Interviewer: The target is a DUF3892 domain-containing protein from Caloramator.

Target sequence: MLKIVKVLRDNEGKIISYELNSGEIVSQSEAAQMVKEGKIKGAILGVDEYGHPAIHSVLGSNRFDDVENLPEV

Starting antibody Fv: VH: QVQLQESGPGLVAPSQSLSITCTVSGFSLTDFGVNWVRQPPGKGLEWLGMIDWDGNTYYNSALKSRLSISKDNSKSQVFLKMNSLHTDDTARYYCARDLNYALDYWGQGTTLTVSS VL: DIVLTQSPASLSASVGETVTITCRASGNLGFAVAWYQQKQGKSPQLLVYSIYFLADGVPSRFSGSGSGTQYSLKINSLQPEDFGSYYCQHGDRTSLTFGGGTKLEIK

The two are predicted to dock like this:
């Protein structure tokens, strides 16, 4: 199953893409569609600070390379 | 065309057990979880539990001692078992697909009546 | 365990009116907040997921909002097909809970 392992940000800290555990890098719109289709696990749709669709971990964070990427028990 | 359909016994005596089957089509049980929800006549929705894509199960804490959820991925079936039935368990029982903690497709439901 | 309290429990309104249904949580929620419509005799249908996003085929007169412990469903310009019961719902990794419901009736 696909999971987000890293977010890629621009110089202003805005997320521009995601890296999956497959190694694939997908745009924010591609990742959002994959979440809608249930292809990415451990993620939900939400909004960013500008009110645009954004992807969050199940715990509400968009820092997938930190706490959200720890194995669940 | 995602579909879920519940099948159950209809009428059961108190103290016996309920078994309901949810047959799904249009998606794989290895890709999506399935939730069970009931609705007593004229009342609201009550979550019973779920089985996730990976086979983990979670239950409503108030009912956990009486519930068991399992599945057969190859048959596209999810099973709900409830023991020690009371008349208060009379309700319409639904299965619904889990998409990221929302229930995006529901079955038509099957009515269970618990009566002497 | 999170408890969801919906208000009002019932509401009468006319076609063309705008109504708001609220859902108050016993603790802070994340984005996993959804709204369902149930017409009499039918199964519930997903209207809104992740607080804001309309399910496929849901008219734009529906909108969701909220943060923290308070969430709302707004229905602009009510249509005859909008009458029925509405439920809010929250889910997390291990559990899912519904609000008590709001019955919306024709005035």
């Amino acid at each position: 199953m696909l999971k987000i392992v890293k977010v890629l940000r621009d110089n202003e800290g805005k997320i521009i893409s995601y890296e999956l555990n497959s190694g694939e890098i997908v745009s924010q719109s591609e990742a959002a569609q994959m979440v809608k289709e249930g292809k990415i696990k451990g993620a939900i749709l939400g909004v960013d600070e500008y009110g645009h669709p954004a992807i969050h971990s199940v715990l509400g964070s968009n820092r997938f390379d930190d706490v959200e990427n720890l194995p669940e028990v | 065309q995602v579909q879920l359909q519940e099948s159950g016994p209809g009428l059961v005596a108190p103290s016996q057990s309920l078994s309901i089957t949810c047959t799904v089509s249009g998606f794989s049980l290895t890709d999506f979880g399935v939730n069970w929800v009931r609705q007593p006549p004229g009342k609201g929705l009550e979550w019973l539990g779920m089985i996730d894509w990976d086979g983990n199960t979670y239950y409503n804490s108030a009912l956990k001692s009486r519930l068991s959820i399992s599945k057969d991925n190859s048959k596209s079936q999810v099973f709900l078992k409830m023991n020690s039935l009371h008349t208060d368990d009379t309700a319409r029982y639904y299965c619904a697909r889990d998409l990221n903690y929302a229930l995006d497709y529901w079955g038509q439901g099957t009515t269970l009546t618990v009566s002497s | 365990d999170i408890v969801l309290t919906q208000s009002p429990a019932s509401l009468s309104a006319s076609v063309g009116e705008t109504v708001t249904i609220t859902c108050r949580a016993s603790g802070n929620l994340g984005f996993a907040v959804a709204w369902y419509q149930q017409k009499q005799g039918k199964s519930p249908q997903l209207l809104v997921y992740s607080i804001y996003f309309l399910a496929d085929g849901v008219p734009s007169r529906f909108s969701g909002s909220g943060s923290g412990t308070q969430y709302s469903l707004k229905i602009n310009s009510l249509q005859p097909e909008d009458f029925g019961s509405y439920y809010c719902q929250h889910g997390d990794r291990t559990s899912l809970t519904f609000g008590g419901g709001t019955k919306l009736e024709i005035k």

Designer: The structures and binding effects here are model predictions, so experiments might show something different.

Interviewer: The first trial pairs L:F31Y with L:G91F, numbering each chain sequentially, with L: for light, H: for heavy and no prefix for the target. What happens?

Designer: It comes out far ahead in the prediction and becomes the reference, the design to build on. In CDR-L1, L:Y31 keeps the phenylalanine's contacts with I44, G46, V47 and H56 and adds a hydrogen bond to the V47 backbone. In CDR-L3, L:F91 rests against R63, where glycine had no steady contact. Either addition could explain the gain.

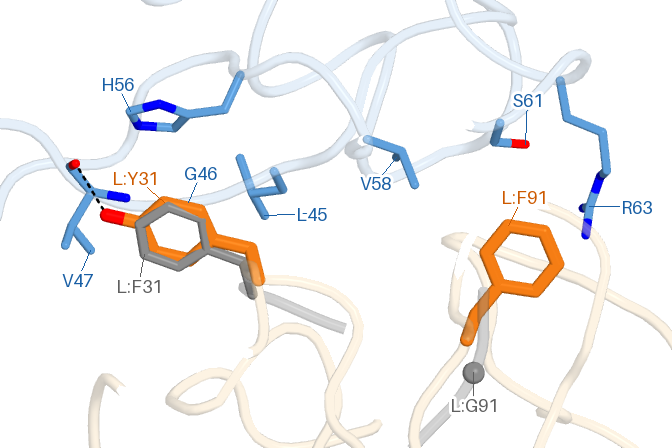
L:F31Y and L:G91F near V47, H56 and R63, with old side chains gray, new ones orange and target residues blue. Only one of the repeated predictions is pictured each time, with dashes for its possible hydrogen bonds; the discussion ignores those that don't recur across predictions.

Interviewer: What about H:N100Q with H:Y101I, both in CDR-H3?

Designer: That scores far below the reference. The longer glutamine exchanges asparagine's hydrogen bond to the K36 backbone for bonds to the backbone of I40, G42 and A43. Isoleucine keeps the tyrosine's contact with I44 but loses V58 and R63. New hydrogen bonds evidently need not repay what is given up.

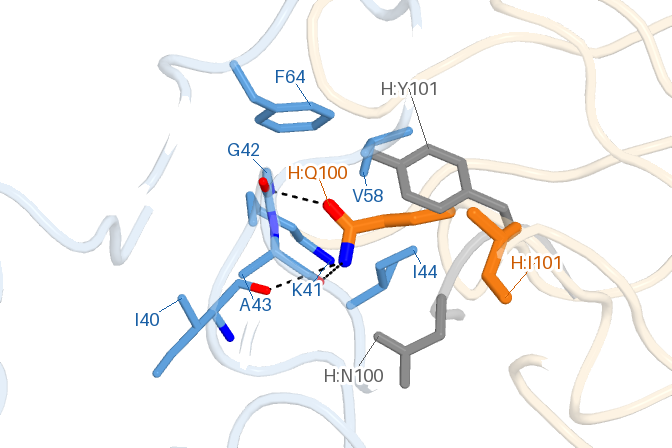
H:N100Q and H:Y101I near I40 through I44, with the old binder laid onto the new pose.

Interviewer: And H:N100G with L:Y49F?

Designer: This is expected to be a much weaker binder. Framework residue L:49 touches K36 with either ring. Glycine, however, loses the bond to the K36 backbone and only grazes V58, and the pose shifts. The asparagine may help hold the loop in place.

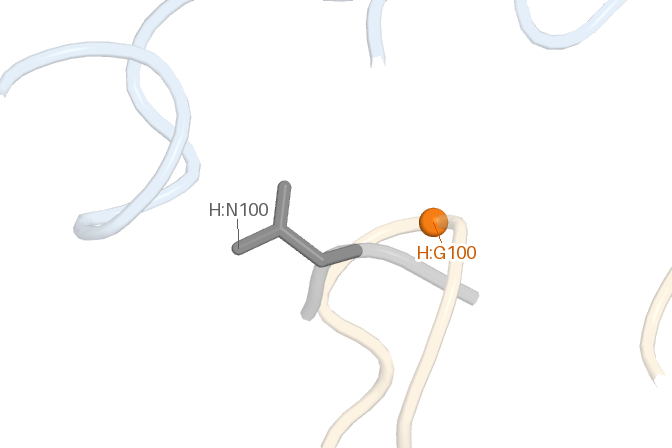
H:N100G, with the old binder laid onto the new pose.

Interviewer: How does H:Y101I fare alongside H:N56G?

Designer: The pair scores above the reference, and both mutations are carried forward. H:I101 gives up the tyrosine's contacts with V58 and R63 and sits against I44 and F64, hydrophobic partners that suit it. H:56, in CDR-H2, has no steady contact before or after, though an indirect effect is possible. This suggests that glutamine was the larger problem in the earlier pairing.

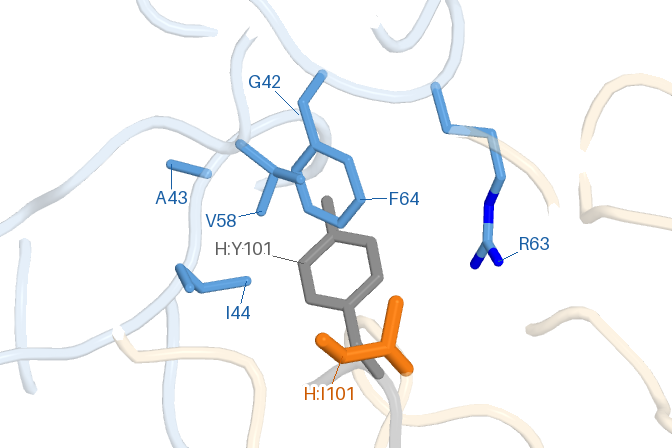
H:Y101I beside I44, V58, R63 and F64.

Interviewer: What do H:L99G and L:Y49A do?

Designer: They are predicted to impair binding greatly. In CDR-H3, H:L99 lies against K36, which glycine scarcely reaches, and alanine loses the tyrosine's contact with L45. Shrinking both side chains probably leaves too little surface against the target.

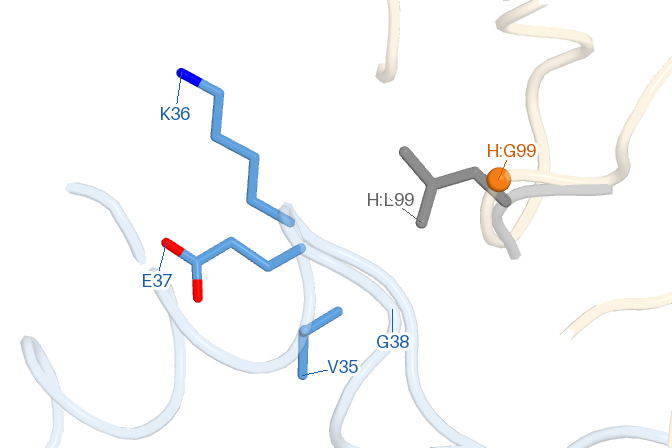
H:L99G beside V35, K36 and E37.

Interviewer: And H:L99F with L:Y49D, at the same positions?

Designer: That falls far behind in the prediction too. Phenylalanine still meets K36, but aspartate loses L45, and a small charged group is a poor partner for leucine. H:N100 also moves its hydrogen bond from the V35 backbone to that of L45.

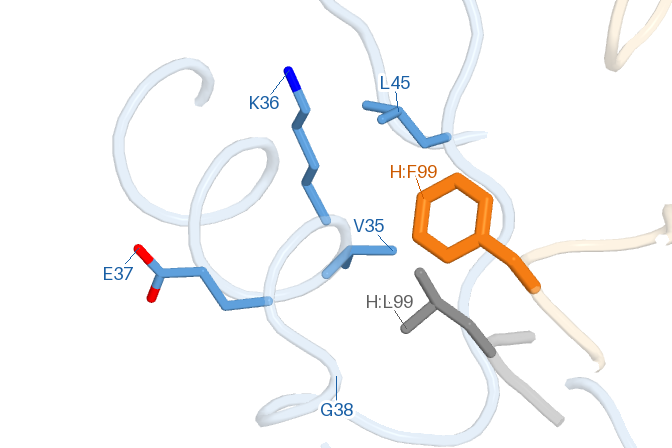
H:L99F near K36, E37 and L45.

Interviewer: What comes of H:Y58W with H:N100L?

Designer: It scores far below the reference. There, H:Y58 in CDR-H2 hydrogen-bonds to N62 and touches R63, while H:N100 bonds to the V35 backbone. Leucine's side chain cannot make such a bond, but the variant has no reliable pose, so its contacts cannot explain the result.

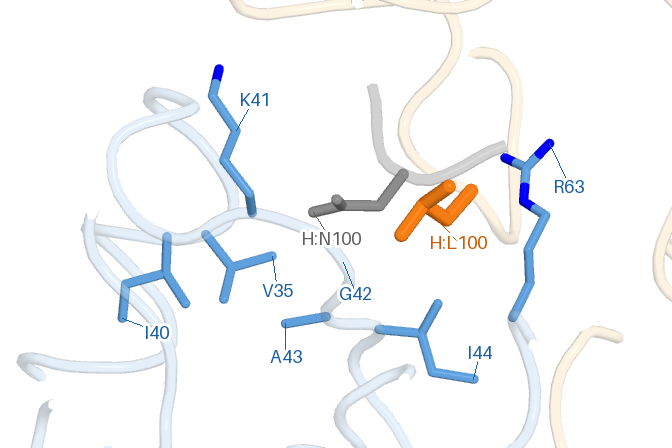
H:N100L near V35, I40 and I44.

Interviewer: How about H:W53E with L:F53Y?

Designer: Together they are predicted to be very damaging. In CDR-H2, tryptophan covers M1 and K41, whereas glutamate touches only K41, with no salt bridge despite the opposite charges. In CDR-L2, tyrosine gains a bond to the G46 backbone but loses V47 and P53. The lost nonpolar contact may outweigh that bond, and the salt bridge from H:D52 to R63 disappears as well.

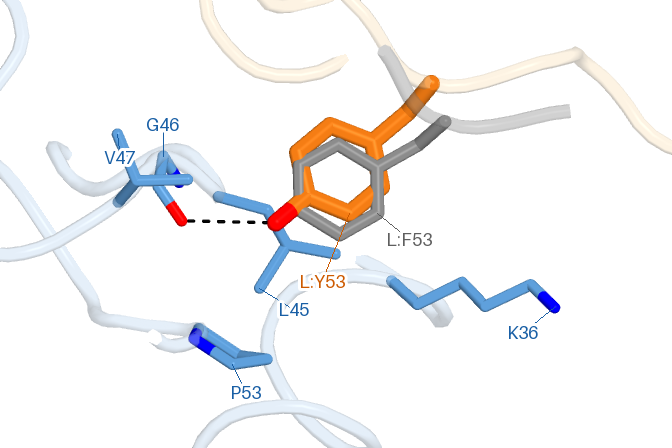
L:F53Y beside L45, G46, V47 and P53.

Interviewer: What is the prediction for H:D52E with H:N100Y?

Designer: A much weaker binder is expected. The mutations alter the CDR-H2 aspartate that pairs with R63 and the asparagine that bonds to V35. Both replacements are larger and might fit poorly, but the predicted placement is too uncertain to tell.

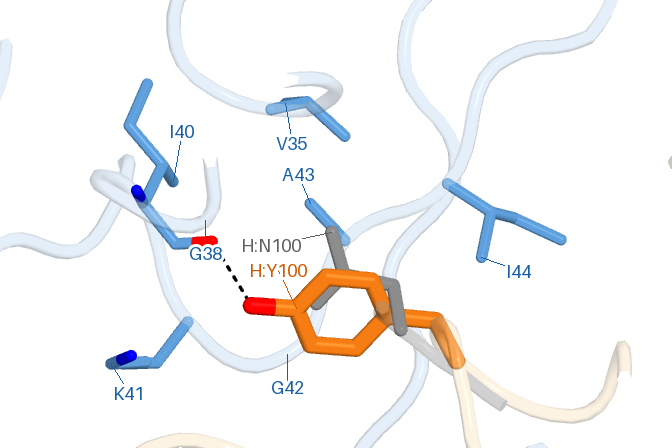
H:N100Y near V35, G38 and I40.

Interviewer: And H:F32D with H:N100V?

Designer: This trial comes out behind in the prediction. In CDR-H1, aspartate trades the ring's contact with G38 for a salt bridge to K41. Valine nestles against V35, K36 and I44 but loses the hydrogen bond to V35. The new interactions apparently do not make up for the old.

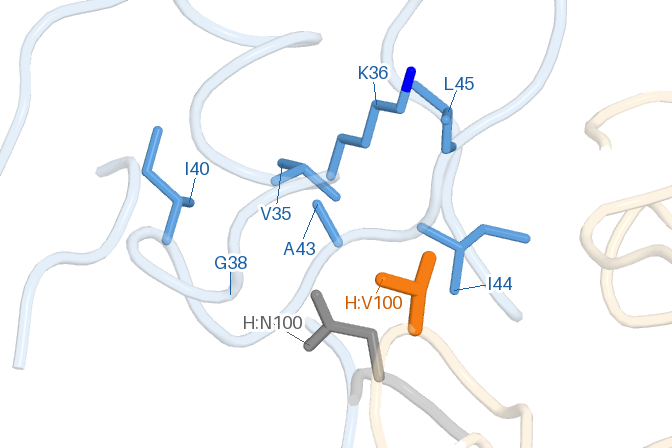
H:N100V among V35, K36 and I44.

Interviewer: Where does H:D52P with H:I101N land?

Designer: It scores far below the reference. Proline removes the charge facing R63, and asparagine puts a polar group where isoleucine met I44 and F64. Both are plausible costs, though there is no trustworthy pose to check them against.

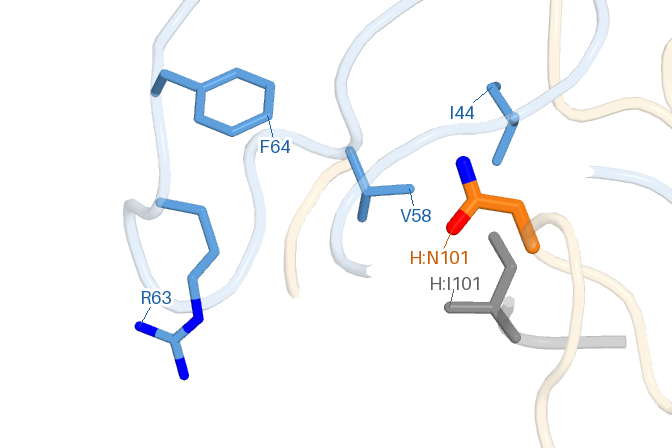
H:I101N near I44, V58 and F64.

Interviewer: What about H:N100Y paired with L:S50T?

Designer: That is predicted to impair binding severely. In the reference, L:S50 in CDR-L2 touches L45 and bonds to its backbone, while H:N100 bonds to the V35 backbone. Extra bulk could disturb either, but again the complex cannot be modelled with confidence.

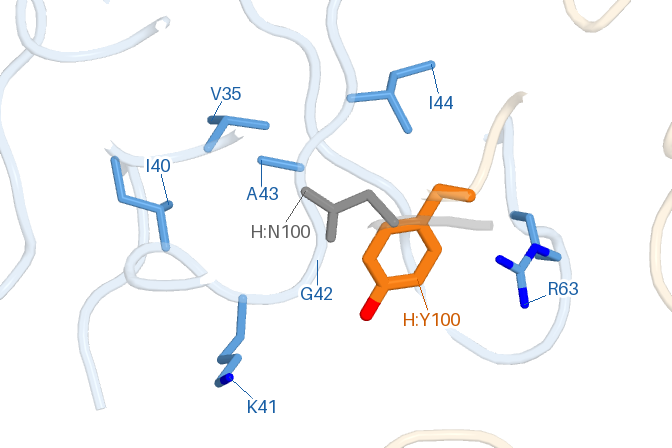
H:N100Y near V35, I44 and R63.

Interviewer: And H:D98E with L:Y49F?

Designer: These are predicted to improve binding, and the variant becomes the reference. In CDR-H3, glutamate keeps aspartate's salt bridge to R63 with a longer reach. L:F49 contacts K36 as well as L45, and H:N100 gains a bond to the K36 backbone. Neither mutation can take sole credit, but the earlier loss with L:Y49F now looks more likely to stem from H:N100G.

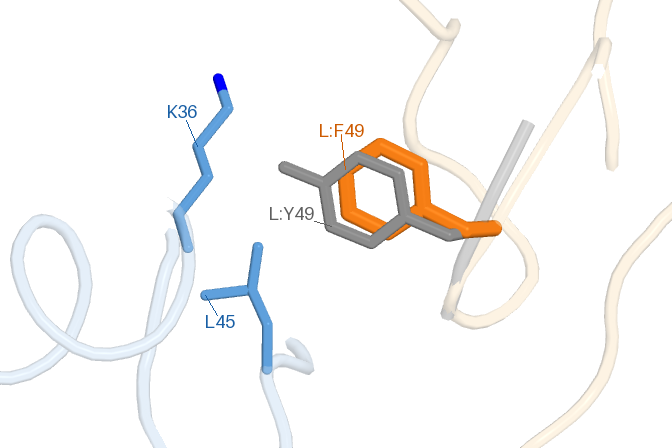
L:Y49F beside K36 and L45.

Interviewer: What happens with H:I101G and L:R93M?

Designer: The pair scores below the new reference. In CDR-L3, methionine keeps arginine's contact with G60 and adds a backbone hydrogen bond to S61. Glycine gives up I44, V58 and F64, and leaving that hydrophobic patch uncovered is the likelier cost.

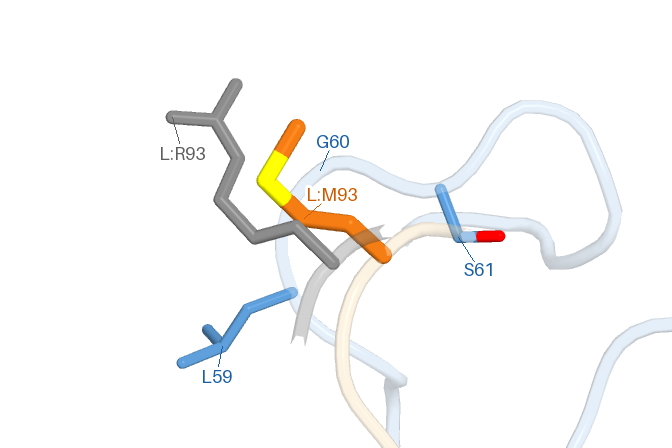
L:R93M beside L59, G60 and S61.

Interviewer: How do H:E98Q and H:I101V compare?

Designer: They come out far behind in the prediction. Glutamine has glutamate's shape without its charge, and the salt bridge to R63 goes. Valine, one carbon smaller than isoleucine, holds I44 but no longer reaches V58 or F64. Even conservative changes seem costly when charge and reach matter.

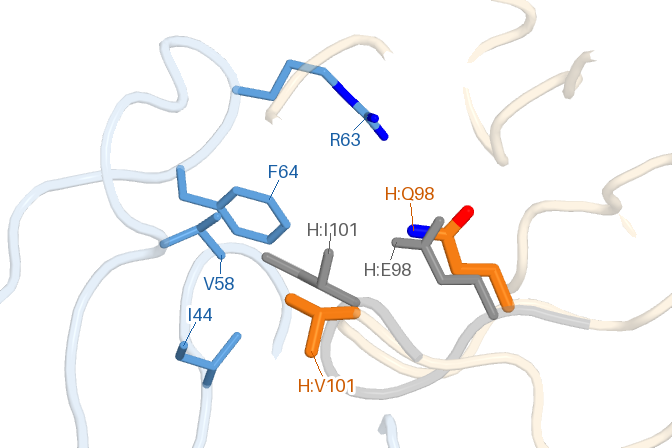
H:I101V and H:E98Q near I44, V58, R63 and F64.

Interviewer: And H:L99N with L:F91W?

Designer: That combination is predicted to be highly damaging. Asparagine replaces leucine's packing against K36 and E37 with a bond to the K36 backbone, while H:N100 loses its own bond there. Tryptophan meets R63 instead of V58 and S61. Both may disturb a fit that was already snug.

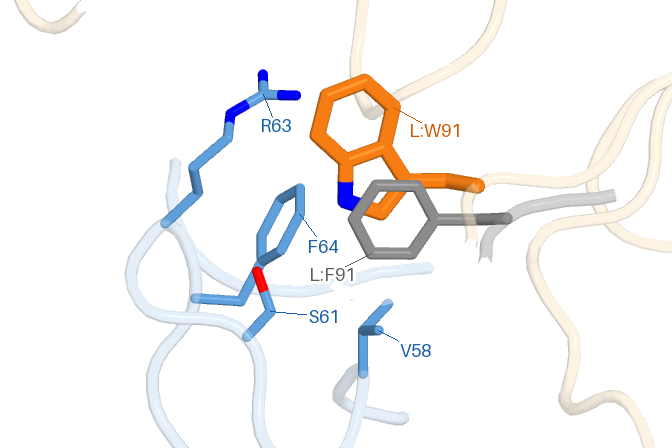
L:F91W near V58, S61 and R63.

Interviewer: Which design is best overall?

Designer: The one carrying H:N56G, H:D98E, H:Y101I, L:F31Y, L:Y49F and L:G91F. It is expected to be a much stronger binder than the starting antibody, and its interface is predicted with confidence.

Its sequence is: VH: QVQLQESGPGLVAPSQSLSITCTVSGFSLTDFGVNWVRQPPGKGLEWLGMIDWDGGTYYNSALKSRLSISKDNSKSQVFLKMNSLHTDDTARYYCARELNIALDYWGQGTTLTVSS VL: DIVLTQSPASLSASVGETVTITCRASGNLGYAVAWYQQKQGKSPQLLVFSIYFLADGVPSRFSGSGSGTQYSLKINSLQPEDFGSYYCQHFDRTSLTFGGGTKLEIK

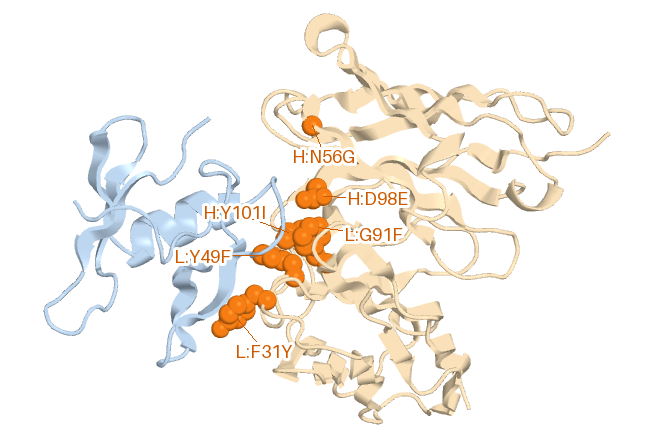
The whole final complex, with the target pale blue, the binder pale orange and side chains that differ from the start as orange spheres.

Interviewer: So what does this target want from a binder?

Designer: The mutations all come in pairs, so preferences at single positions are inferences. The predictions favor aromatic rings along the strand from I44 to V47, supplied by L:Y31, L:F49, L:Y52 and L:F53, with L:Y31 and L:S50 bonding to its backbone. At R63 they favor the acidic H:D52 and H:E98, with H:M50 and H:Y58 packed alongside. They also favor well-fitted hydrophobic side chains: H:I101 against I44, V58 and F64, L:F91 against V58 and S61, H:L99 against K36 and E37, and H:W53 against M1 and K41.

At H:100 they favor asparagine, whose short amide bonds to the backbone of V35, K36 and L45; every trial replacing it scores lower. They argue against removing the charges facing R63, shrinking H:I101, dropping the ring at L:49, or trading established packing for an extra polar contact.